Substitutions in a minibinder against a Trm112 family protein

The target was a Trm112 family protein from Gammaproteobacteria.

Target sequence: MPVDRKLLDILCCPTTKVPVRPLSKDQIQQINAAIEQRELKYFDKTVVDSPIKDGLITENGERVYRVDDGIPIMLEDQAIFVKPLDLRI

Starting binder sequence: MSFEEEFDMLMKELDEIYEKVKSGDTSKKTERKAMILMMRILALYFSNIDKFSDKKLDEFTDLASDILEYQDSKDADFMMMIIRRLKNAYYNR

Here is the predicted structure of the unmutated complex.
Amino acid sequence: MPVDRKLLDILCCPTTKVPVRPLSKDQIQQINAAIEQRELKYFDKTVVDSPIKDGLITENGERVYRVDDGIPIMLEDQAIFVKPLDLRI
Amino acid sequence: MSFEEEFDMLMKELDEIYEKVKSGDTSKKTERKAMILMMRILALYFSNIDKFSDKKLDEFTDLASDILEYQDSKDADFMMMIIRRLKNAYYNR
Repeated sequence: MPVDRKLLDILCCPTTKVPVRPLSKDQIQQINAAIEQRELKYFDKTVVDSPIKDGLITENGERVYRVDDGIPIMLEDQAIFVKPLDLRI
Repeated sequence: MSFEEEFDMLMKELDEIYEKVKSGDTSKKTERKAMILMMRILALYFSNIDKFSDKKLDEFTDLASDILEYQDSKDADFMMMIIRRLKNAYYNR
């Protein structure tokens, strides 16, 4: 279930306050390819080992927050650092 | 599960968090659980806006902003106030 647009307009990165937007299908595919290669970590330093189905990306392209069953996981240490992937925004 | 059953369950979970915080629990575990629970409540509200009076949109929008602000301060009294307002907004829908 996607995050409702009205809620999405309120949400921001808990660390940097930068606005977030939903990941595109292409971005999800790129992120999941990197997850499969064990290239990504959460900010708590654990390796991301499960694919994402939905997520929110900061407008500066640096951080992704998982959306699990429509619930945005807006926790600083559960952000996924994705800047090295250089995703198309 | 119906919208009301799910919301009622979440309100009970909020009561548990409220009592822990009121009794002095400032642990990161309780804080993280509270944040996920409040995000779940927001997601449930925004998926069911038509089940609430029109005035509740402004109220839940303000609560969403307050929940995000709480992440900066981590002030227990502020969280307890947010919980009270979430419950009031639901039960007076």

All structures and effects on binding described here were computed by a predictive model, and none was measured.

Design 1. The substitution p.Ser47Asp ranked far worse than the starting binder, which remained the baseline, the best design so far. Ser47, on binder helix 2, had only grazed target Met1. With aspartate, the model could not place the binder reliably, so no contacts explained the drop. Repulsion from nearby target Asp4 was one possibility.

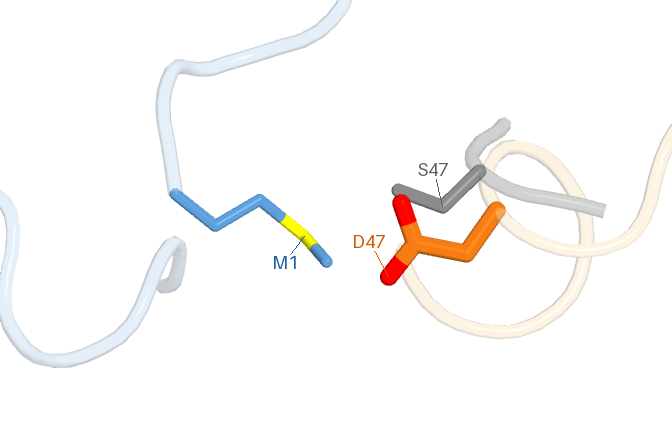
Binder p.Ser47Asp near target Met1, overlaid on the earlier pose, with the old side chain gray, the new one orange and the target blue. The close-ups each come from a single predicted structure, whose polar contacts are dashed; the text follows the consensus of the predictions, so the two can differ.

Design 2. Combining p.Arg40Tyr + p.Ser47Thr + p.Ala64Thr gave a far worse ranking. On helix 2, Tyr40 kept arginine's contact with target Ile71, and Thr47 brushed target Asp4. On helix 3, Thr64 touched target Leu7 as well as alanine's partner, Ile10, while binder Leu42 lost Leu7. A larger, polar side chain may have crowded this hydrophobic patch, but no substitution could be singled out.

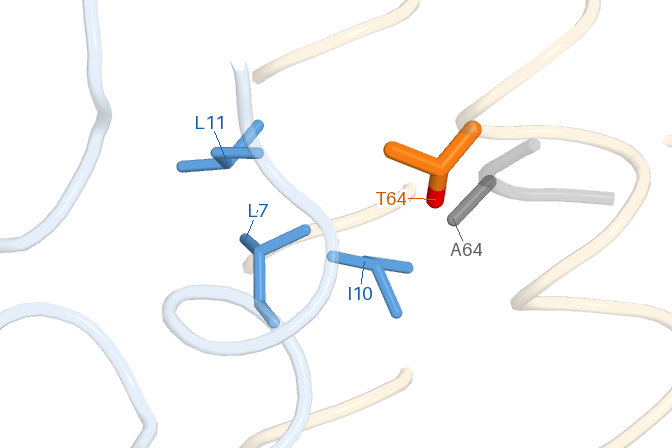
Binder p.Ala64Thr with target Leu7, Ile10 and Leu11.

Design 3. On its own, p.Phe46Tyr ranked far worse. Phe46, on helix 2, lay against target Asp4, Lys6, Leu7 and Ile10, and tyrosine met the same residues. Helix 3 contacts changed, however: binder Leu57 lost target Lys6, and binder Leu68 traded target Ile10 and Leu11 for Met74. The added hydroxyl, which needs room and a hydrogen-bond partner, probably disturbed a close fit.

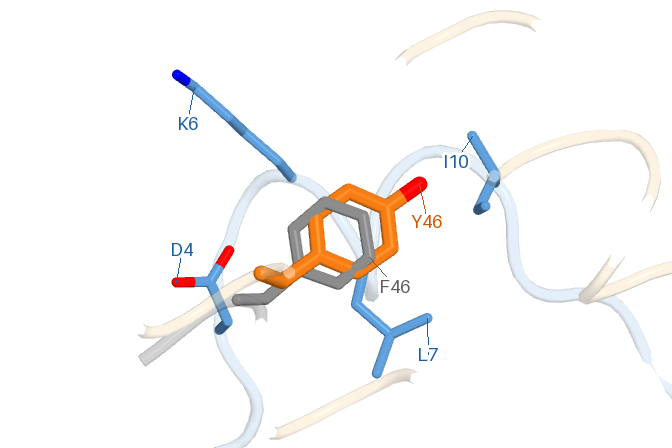
Binder p.Phe46Tyr with target Asp4, Lys6, Leu7 and Ile10.

Design 4. With p.Ala43Val the binder ranked better, and this became the baseline. Ala43, on helix 2, had scarcely reached target Leu7 and Gly70, whereas valine rested against target Ile71. Binder Met39 also picked up target Ile71 and Pro72. Valine's two extra methyl groups plausibly filled space that alanine had left open beside this hydrophobic loop.

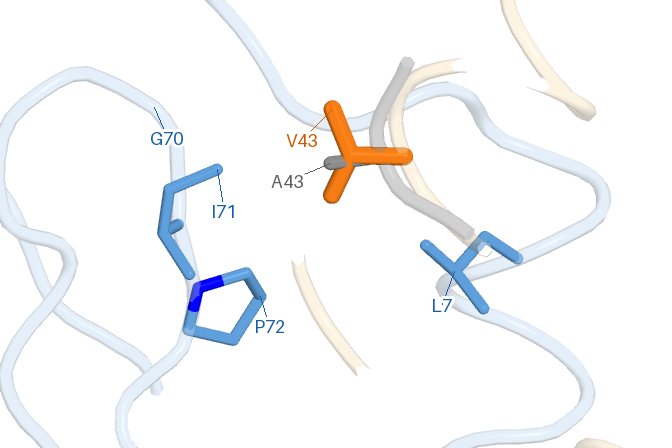
Binder p.Ala43Val with target Leu7, Gly70, Ile71 and Pro72.

Design 5. The set p.Tyr18Lys + p.Gln71Glu + p.Asp72Val was expected to enhance affinity and was carried forward as the baseline. Position 18, on helix 1, made no lasting target contact either way. On helix 3, Glu71 kept glutamine's packing against target Pro14 and Leu75 and its hydrogen bond to the Glu76 backbone, but not the one to Met74. Asp72 had formed a salt bridge with target Lys17 while lying near the like charge of target Glu76. Val72 instead leaned on target Pro14, and binder Glu69 took over the bridge. Exchanging repulsion for nonpolar contact may have helped, though the three substitutions were not separated.

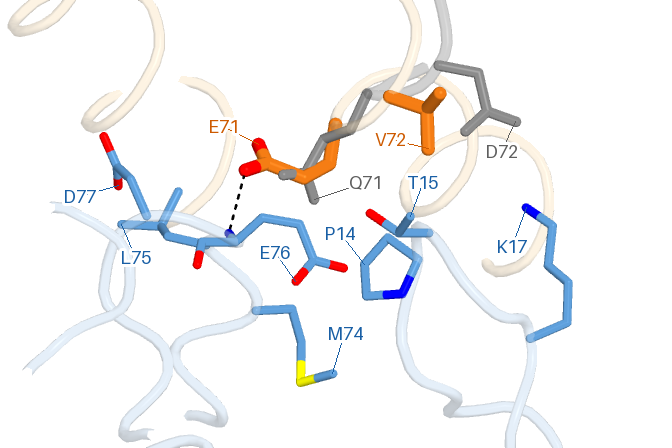
Binder p.Gln71Glu + p.Asp72Val with target Pro14, Lys17, Leu75, Glu76 and their neighbours.

Design 6. After p.Ile17Val the ranking was essentially unchanged, and the baseline stayed. Neither side chain at this helix 1 position engaged the target consistently. Binder Ile36 gained target Ile73, and binder Met39 regained target Ile71 and Pro72, so those contacts could evidently come and go with little consequence.

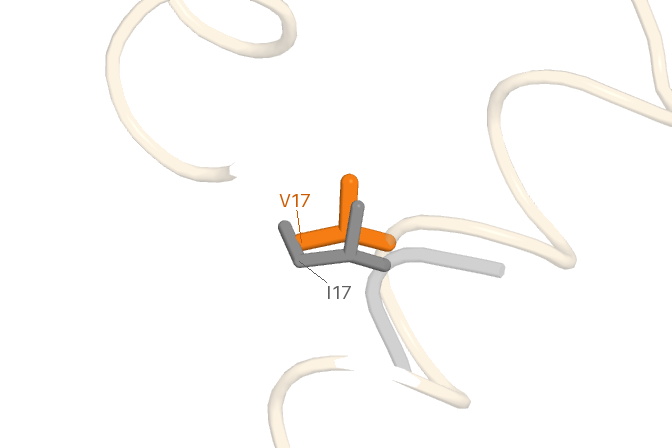
Binder p.Ile17Val, with no target residue close enough to be drawn.

Design 7. The combination p.Arg40Lys + p.Ile49Lys + p.Arg84Asp ranked level with the baseline and was not kept. Lys40 still touched target Ile71, and position 84, on helix 4, stayed out of the interface. On helix 2, Lys49 replaced isoleucine's packing on target Lys6 with a salt bridge to target Asp4. Meanwhile, binder Met39 shifted from target Leu11 and Met74 to Ile71 and Pro72, and binder Leu42 lost target Leu7. The new charge pair may merely have offset lost packing.

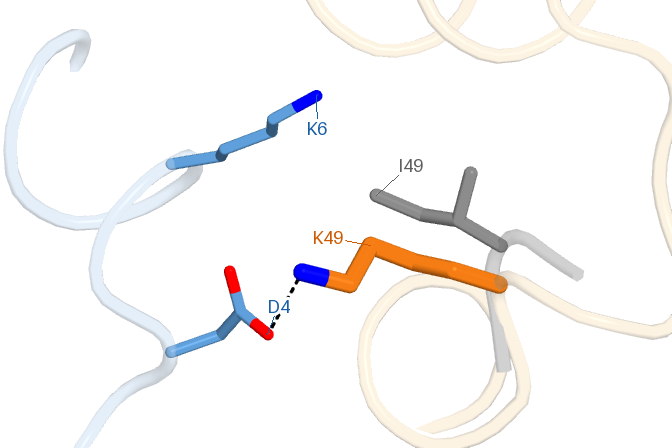
Binder p.Ile49Lys with target Asp4 and Lys6.

Design 8. The ranking hardly moved with p.Ser47Asn, which was set aside. Serine had no stable target contact in this baseline, and asparagine only skimmed target Met1 and Asp4. Since asparagine resembles aspartate in size but is neutral, the result suggested that charge had been the trouble in design 1, although the baselines differed.

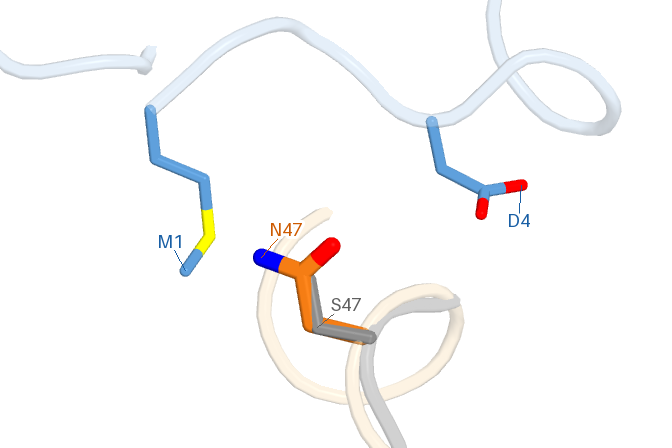
Binder p.Ser47Asn with target Met1 and Asp4.

Design 9. Taken alone, p.Arg40Lys left expected affinity about the same, and arginine was retained. Both side chains lay against target Ile71 without forming a salt bridge. The contact probably relied on the hydrocarbon stretch they share, so arginine's guanidinium group appeared dispensable.

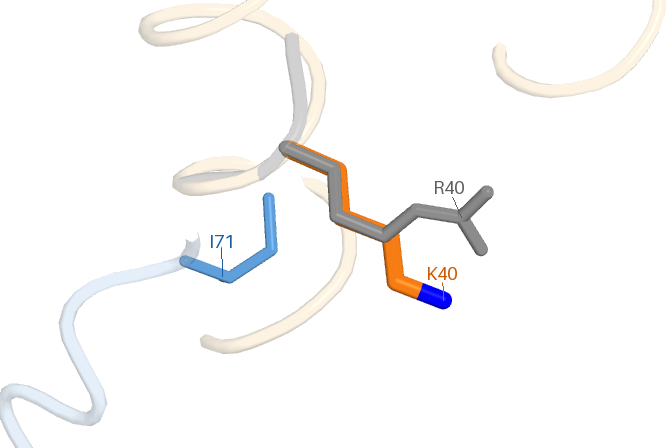
Binder p.Arg40Lys with target Ile71.

Design 10. Together, p.Asp54Lys + p.Ser65Lys + p.Glu69Asp ranked about the same as the baseline and were not adopted. All three sat on helix 3. Position 54 had no persistent target contact, and Lys65, like serine, only brushed target Ile10. Asp69 preserved glutamate's salt bridge to target Lys17, suggesting that an acid of either length could serve.

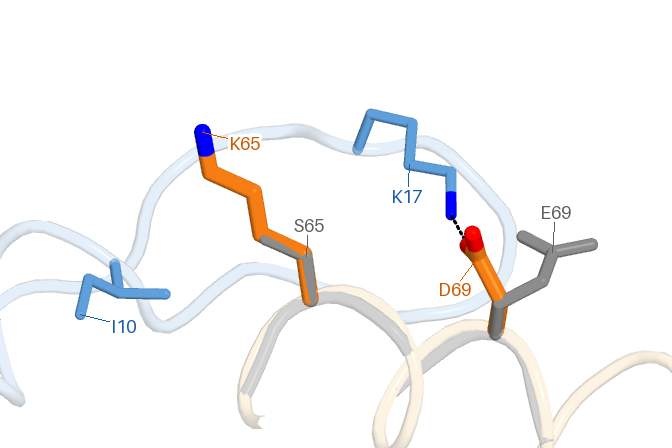
Binder p.Glu69Asp + p.Ser65Lys with target Ile10 and Lys17.

Design 11. No appreciable change in rank followed p.Arg40Lys + p.Ile49Lys + p.Glu69Asp, so the baseline held. Lys40 and Asp69 maintained the contacts with target Ile71 and Lys17. Lys49 again gave up target Lys6 for a bridge to Asp4, and binder Met39 and Leu42 lost the same contacts as in design 7. Once more, an added salt bridge brought no net predicted gain.

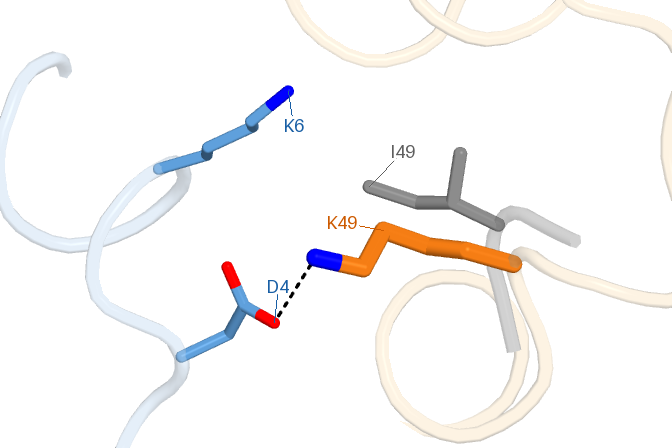
Binder p.Ile49Lys beside target Asp4 and Lys6.

Design 12. The set p.Val43Gln + p.Phe46Val + p.Thr61Val was expected to reduce affinity sharply. Gln43 left target Ile71, touching Leu7 and hydrogen bonding to the Gly70 backbone instead. Val46 reached only target Lys6, losing the ring's contacts with Asp4, Leu7 and Ile10. On helix 3, Val61 met target Ile10 as threonine had. Lost packing at 43 and 46 was the likeliest cause, though their shares were unknown.

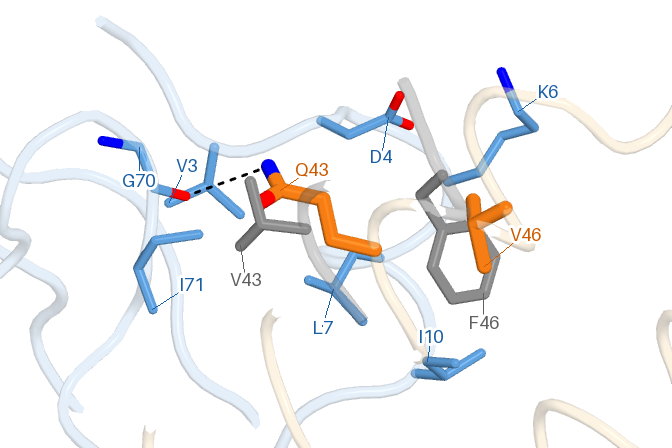
Binder p.Val43Gln + p.Phe46Val with target Asp4, Lys6, Leu7, Ile10, Gly70 and Ile71.

Design 13. The single substitution p.Val43Gly ranked worse. Glycine lost valine's contact with target Ile71 and came only marginally within reach of target Leu7. Together with design 4, this supported the idea that position 43 had hydrophobic space to fill. Glycine's low helix propensity may have added to the cost.

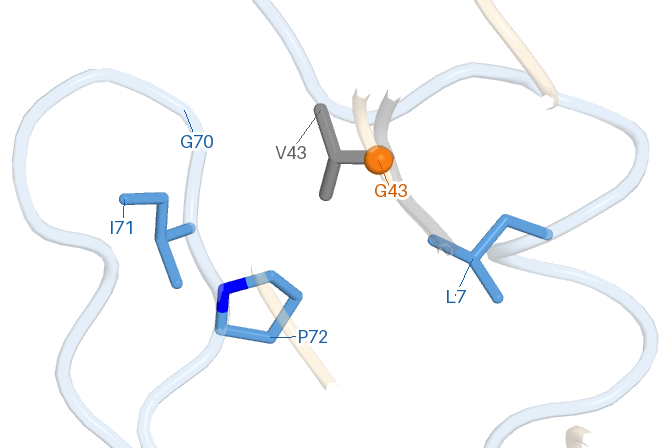
Binder p.Val43Gly with target Leu7, Gly70, Ile71 and Pro72.

Design 14. With p.Arg32Ile + p.Phe46Val + p.Glu71Gln, the binder ranked far worse. On helix 2, Ile32 kept arginine's packing on target Leu75 but could not form its salt bridge to target Asp77, which paired with binder Lys28 instead. Val46 fell short of target Ile10, while Gln71 reproduced glutamate's contacts. The pattern pointed toward positions 32 and 46 without distinguishing between them.

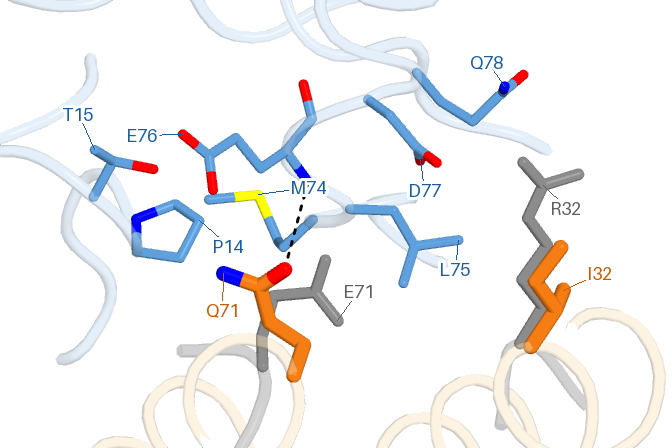
Binder p.Glu71Gln + p.Arg32Ile with target Pro14, Leu75, Glu76, Asp77 and their neighbours.

Design 15. A large expected reduction in affinity came from p.Glu71Arg. Arginine still lay against target Pro14 and Leu75 and added Met74, but its hydrogen bond went to the backbone of Met74 rather than Glu76. Binder Met35 lost target Met74, and the bridge from binder Glu69 to target Lys17 disappeared. Although target Glu76 and Asp77 might seem to invite a positive charge, fit and backbone bonding apparently mattered more.

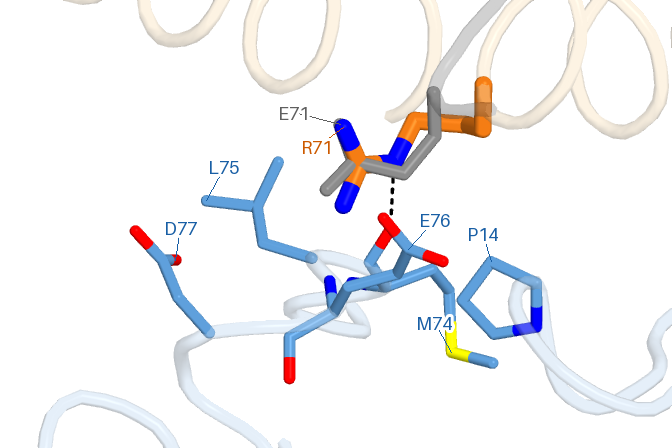
Binder p.Glu71Arg with target Pro14, Met74, Leu75, Glu76 and Asp77.

Design 16. The combination p.Arg32His + p.Ile36Trp + p.Arg40Phe ranked far below the baseline. Along one face of helix 2, Arg32 had met target Leu75 and Asp77, Ile36 had touched Leu75, and Arg40 had touched Ile71. The variant yielded no trustworthy binding arrangement, so its contacts were unknown. Three rigid rings may have fitted poorly against this target loop.

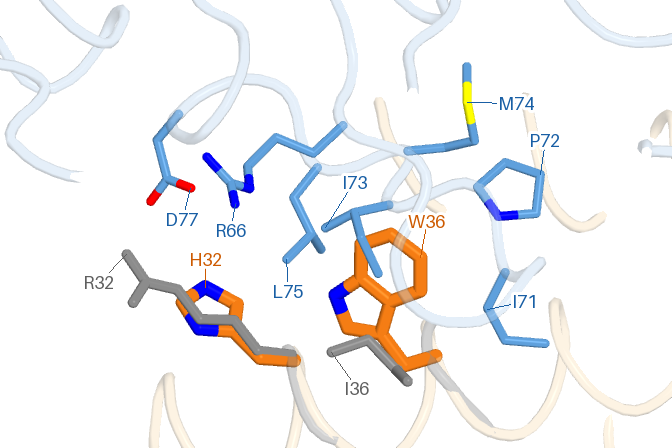
Binder p.Ile36Trp + p.Arg32His overlaid on the earlier pose, with target Ile73, Leu75, Asp77 and their neighbours.

Design 17. Introducing p.Met35Ala + p.Phe46Tyr + p.Glu71Tyr made the ranking far worse. Met35, on helix 2, had covered target Met74 and Leu75, whereas alanine hardly reached Leu75. Tyr71 touched only target Met74, losing Pro14, Leu75 and the Glu76 backbone bond. Tyr46 kept phenylalanine's partners, but binder Leu57 again lost target Lys6. Because p.Phe46Tyr alone had been costly in design 3, the other two substitutions could not be judged.

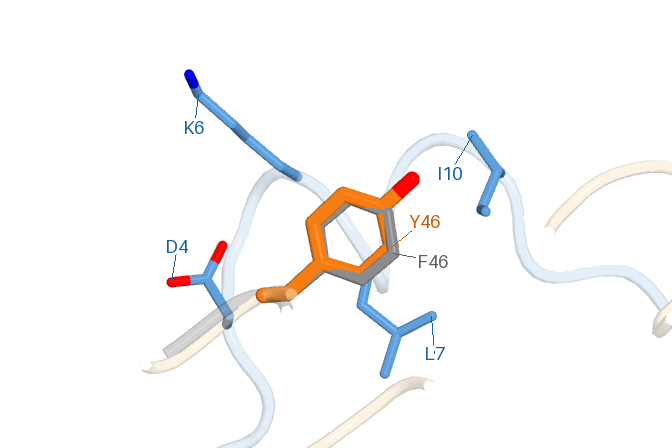
Binder p.Phe46Tyr among target Asp4, Lys6, Leu7 and Ile10.

Design 18. The set p.Arg32Lys + p.Arg40Gln + p.Leu57Met ranked worse. Each new side chain kept its predecessor's target partners: Leu75 and the Asp77 salt bridge for Lys32, Ile71 for Gln40, and Lys6 for Met57 on helix 3. Elsewhere, binder Val43 lost target Ile71, and binder Met39 swapped target Met74 for Pro72. Looser packing was possible, but the contacts did not identify a responsible substitution.

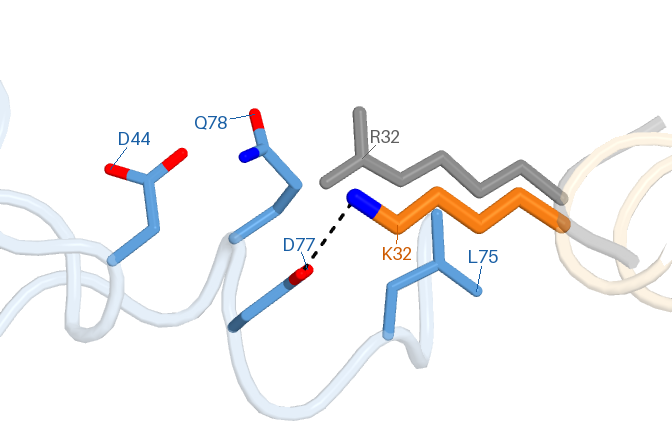
Binder p.Arg32Lys with target Asp44, Leu75, Asp77 and Gln78.

Design 19. For p.Arg32Phe + p.Val43Ile + p.Phe46Ala, the ranking was far worse. The model found no dependable placement, leaving only chemical inference. Phe32 could not supply arginine's salt bridge to target Asp77, and Ala46 lacked the ring that had covered target Leu7 and Ile10. Whether isoleucine could replace Val43 against target Ile71 remained open.

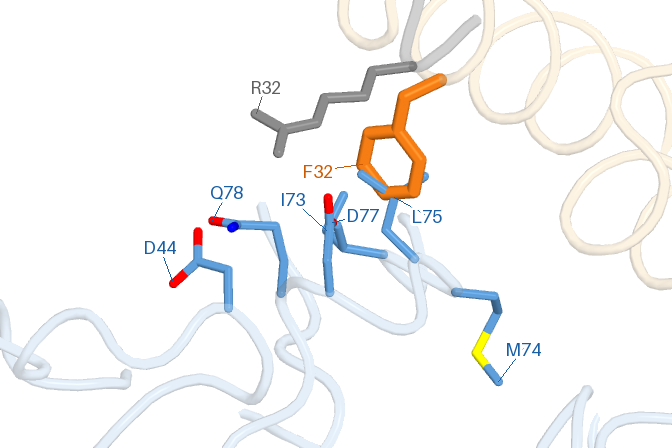
Binder p.Arg32Phe overlaid on the earlier pose, with target Leu75, Asp77 and their neighbours.

The best overall was design 5, carrying p.Tyr18Lys + p.Ala43Val + p.Gln71Glu + p.Asp72Val. It ranked far better than the starting binder, and its interface was predicted with confidence.

Final binder sequence: MSFEEEFDMLMKELDEIKEKVKSGDTSKKTERKAMILMMRILVLYFSNIDKFSDKKLDEFTDLASDILEYEVSKDADFMMMIIRRLKNAYYNR

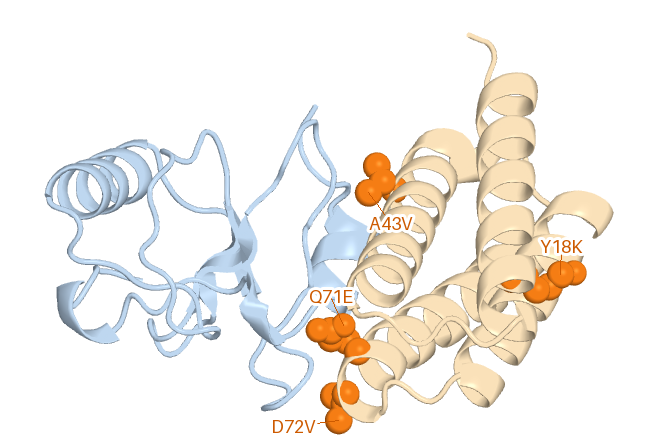
The final complex, with the target pale blue, the binder pale orange and the side chains that differ from the start as orange spheres.

The predictions favored a largely hydrophobic face on binder helices 2 and 3. Over target Leu7 and Ile10, they preferred Phe46, accompanied by Leu42, Thr61 and Ala64, with Ile49 and Leu57 against target Lys6. Along target Leu11 and the loop from Ile71 to Leu75, the best design used nonpolar Met35, Ile36, Met39 and Leu68, and a long basic side chain at 40. Valine at binder 43 outranked both alanine and glycine.

Among polar contacts, the predictions favored keeping binder Arg32 against target Asp77, although it was only ever replaced alongside other residues. The best design also paired an acid at binder 69 with target Lys17 and set binder Glu71 at the target Glu76 backbone, next to nonpolar Val72 on target Pro14.

The clearest substitutions to avoid, each predicted to be unfavorable alone, were glycine at binder 43, tyrosine at 46, aspartate at 47 and arginine at 71. Combinations that shrank Phe46 or placed rings at 32, 36 and 40 also ranked far worse. Overall, the predictions favored close nonpolar fit, with charge pairs that left that packing intact.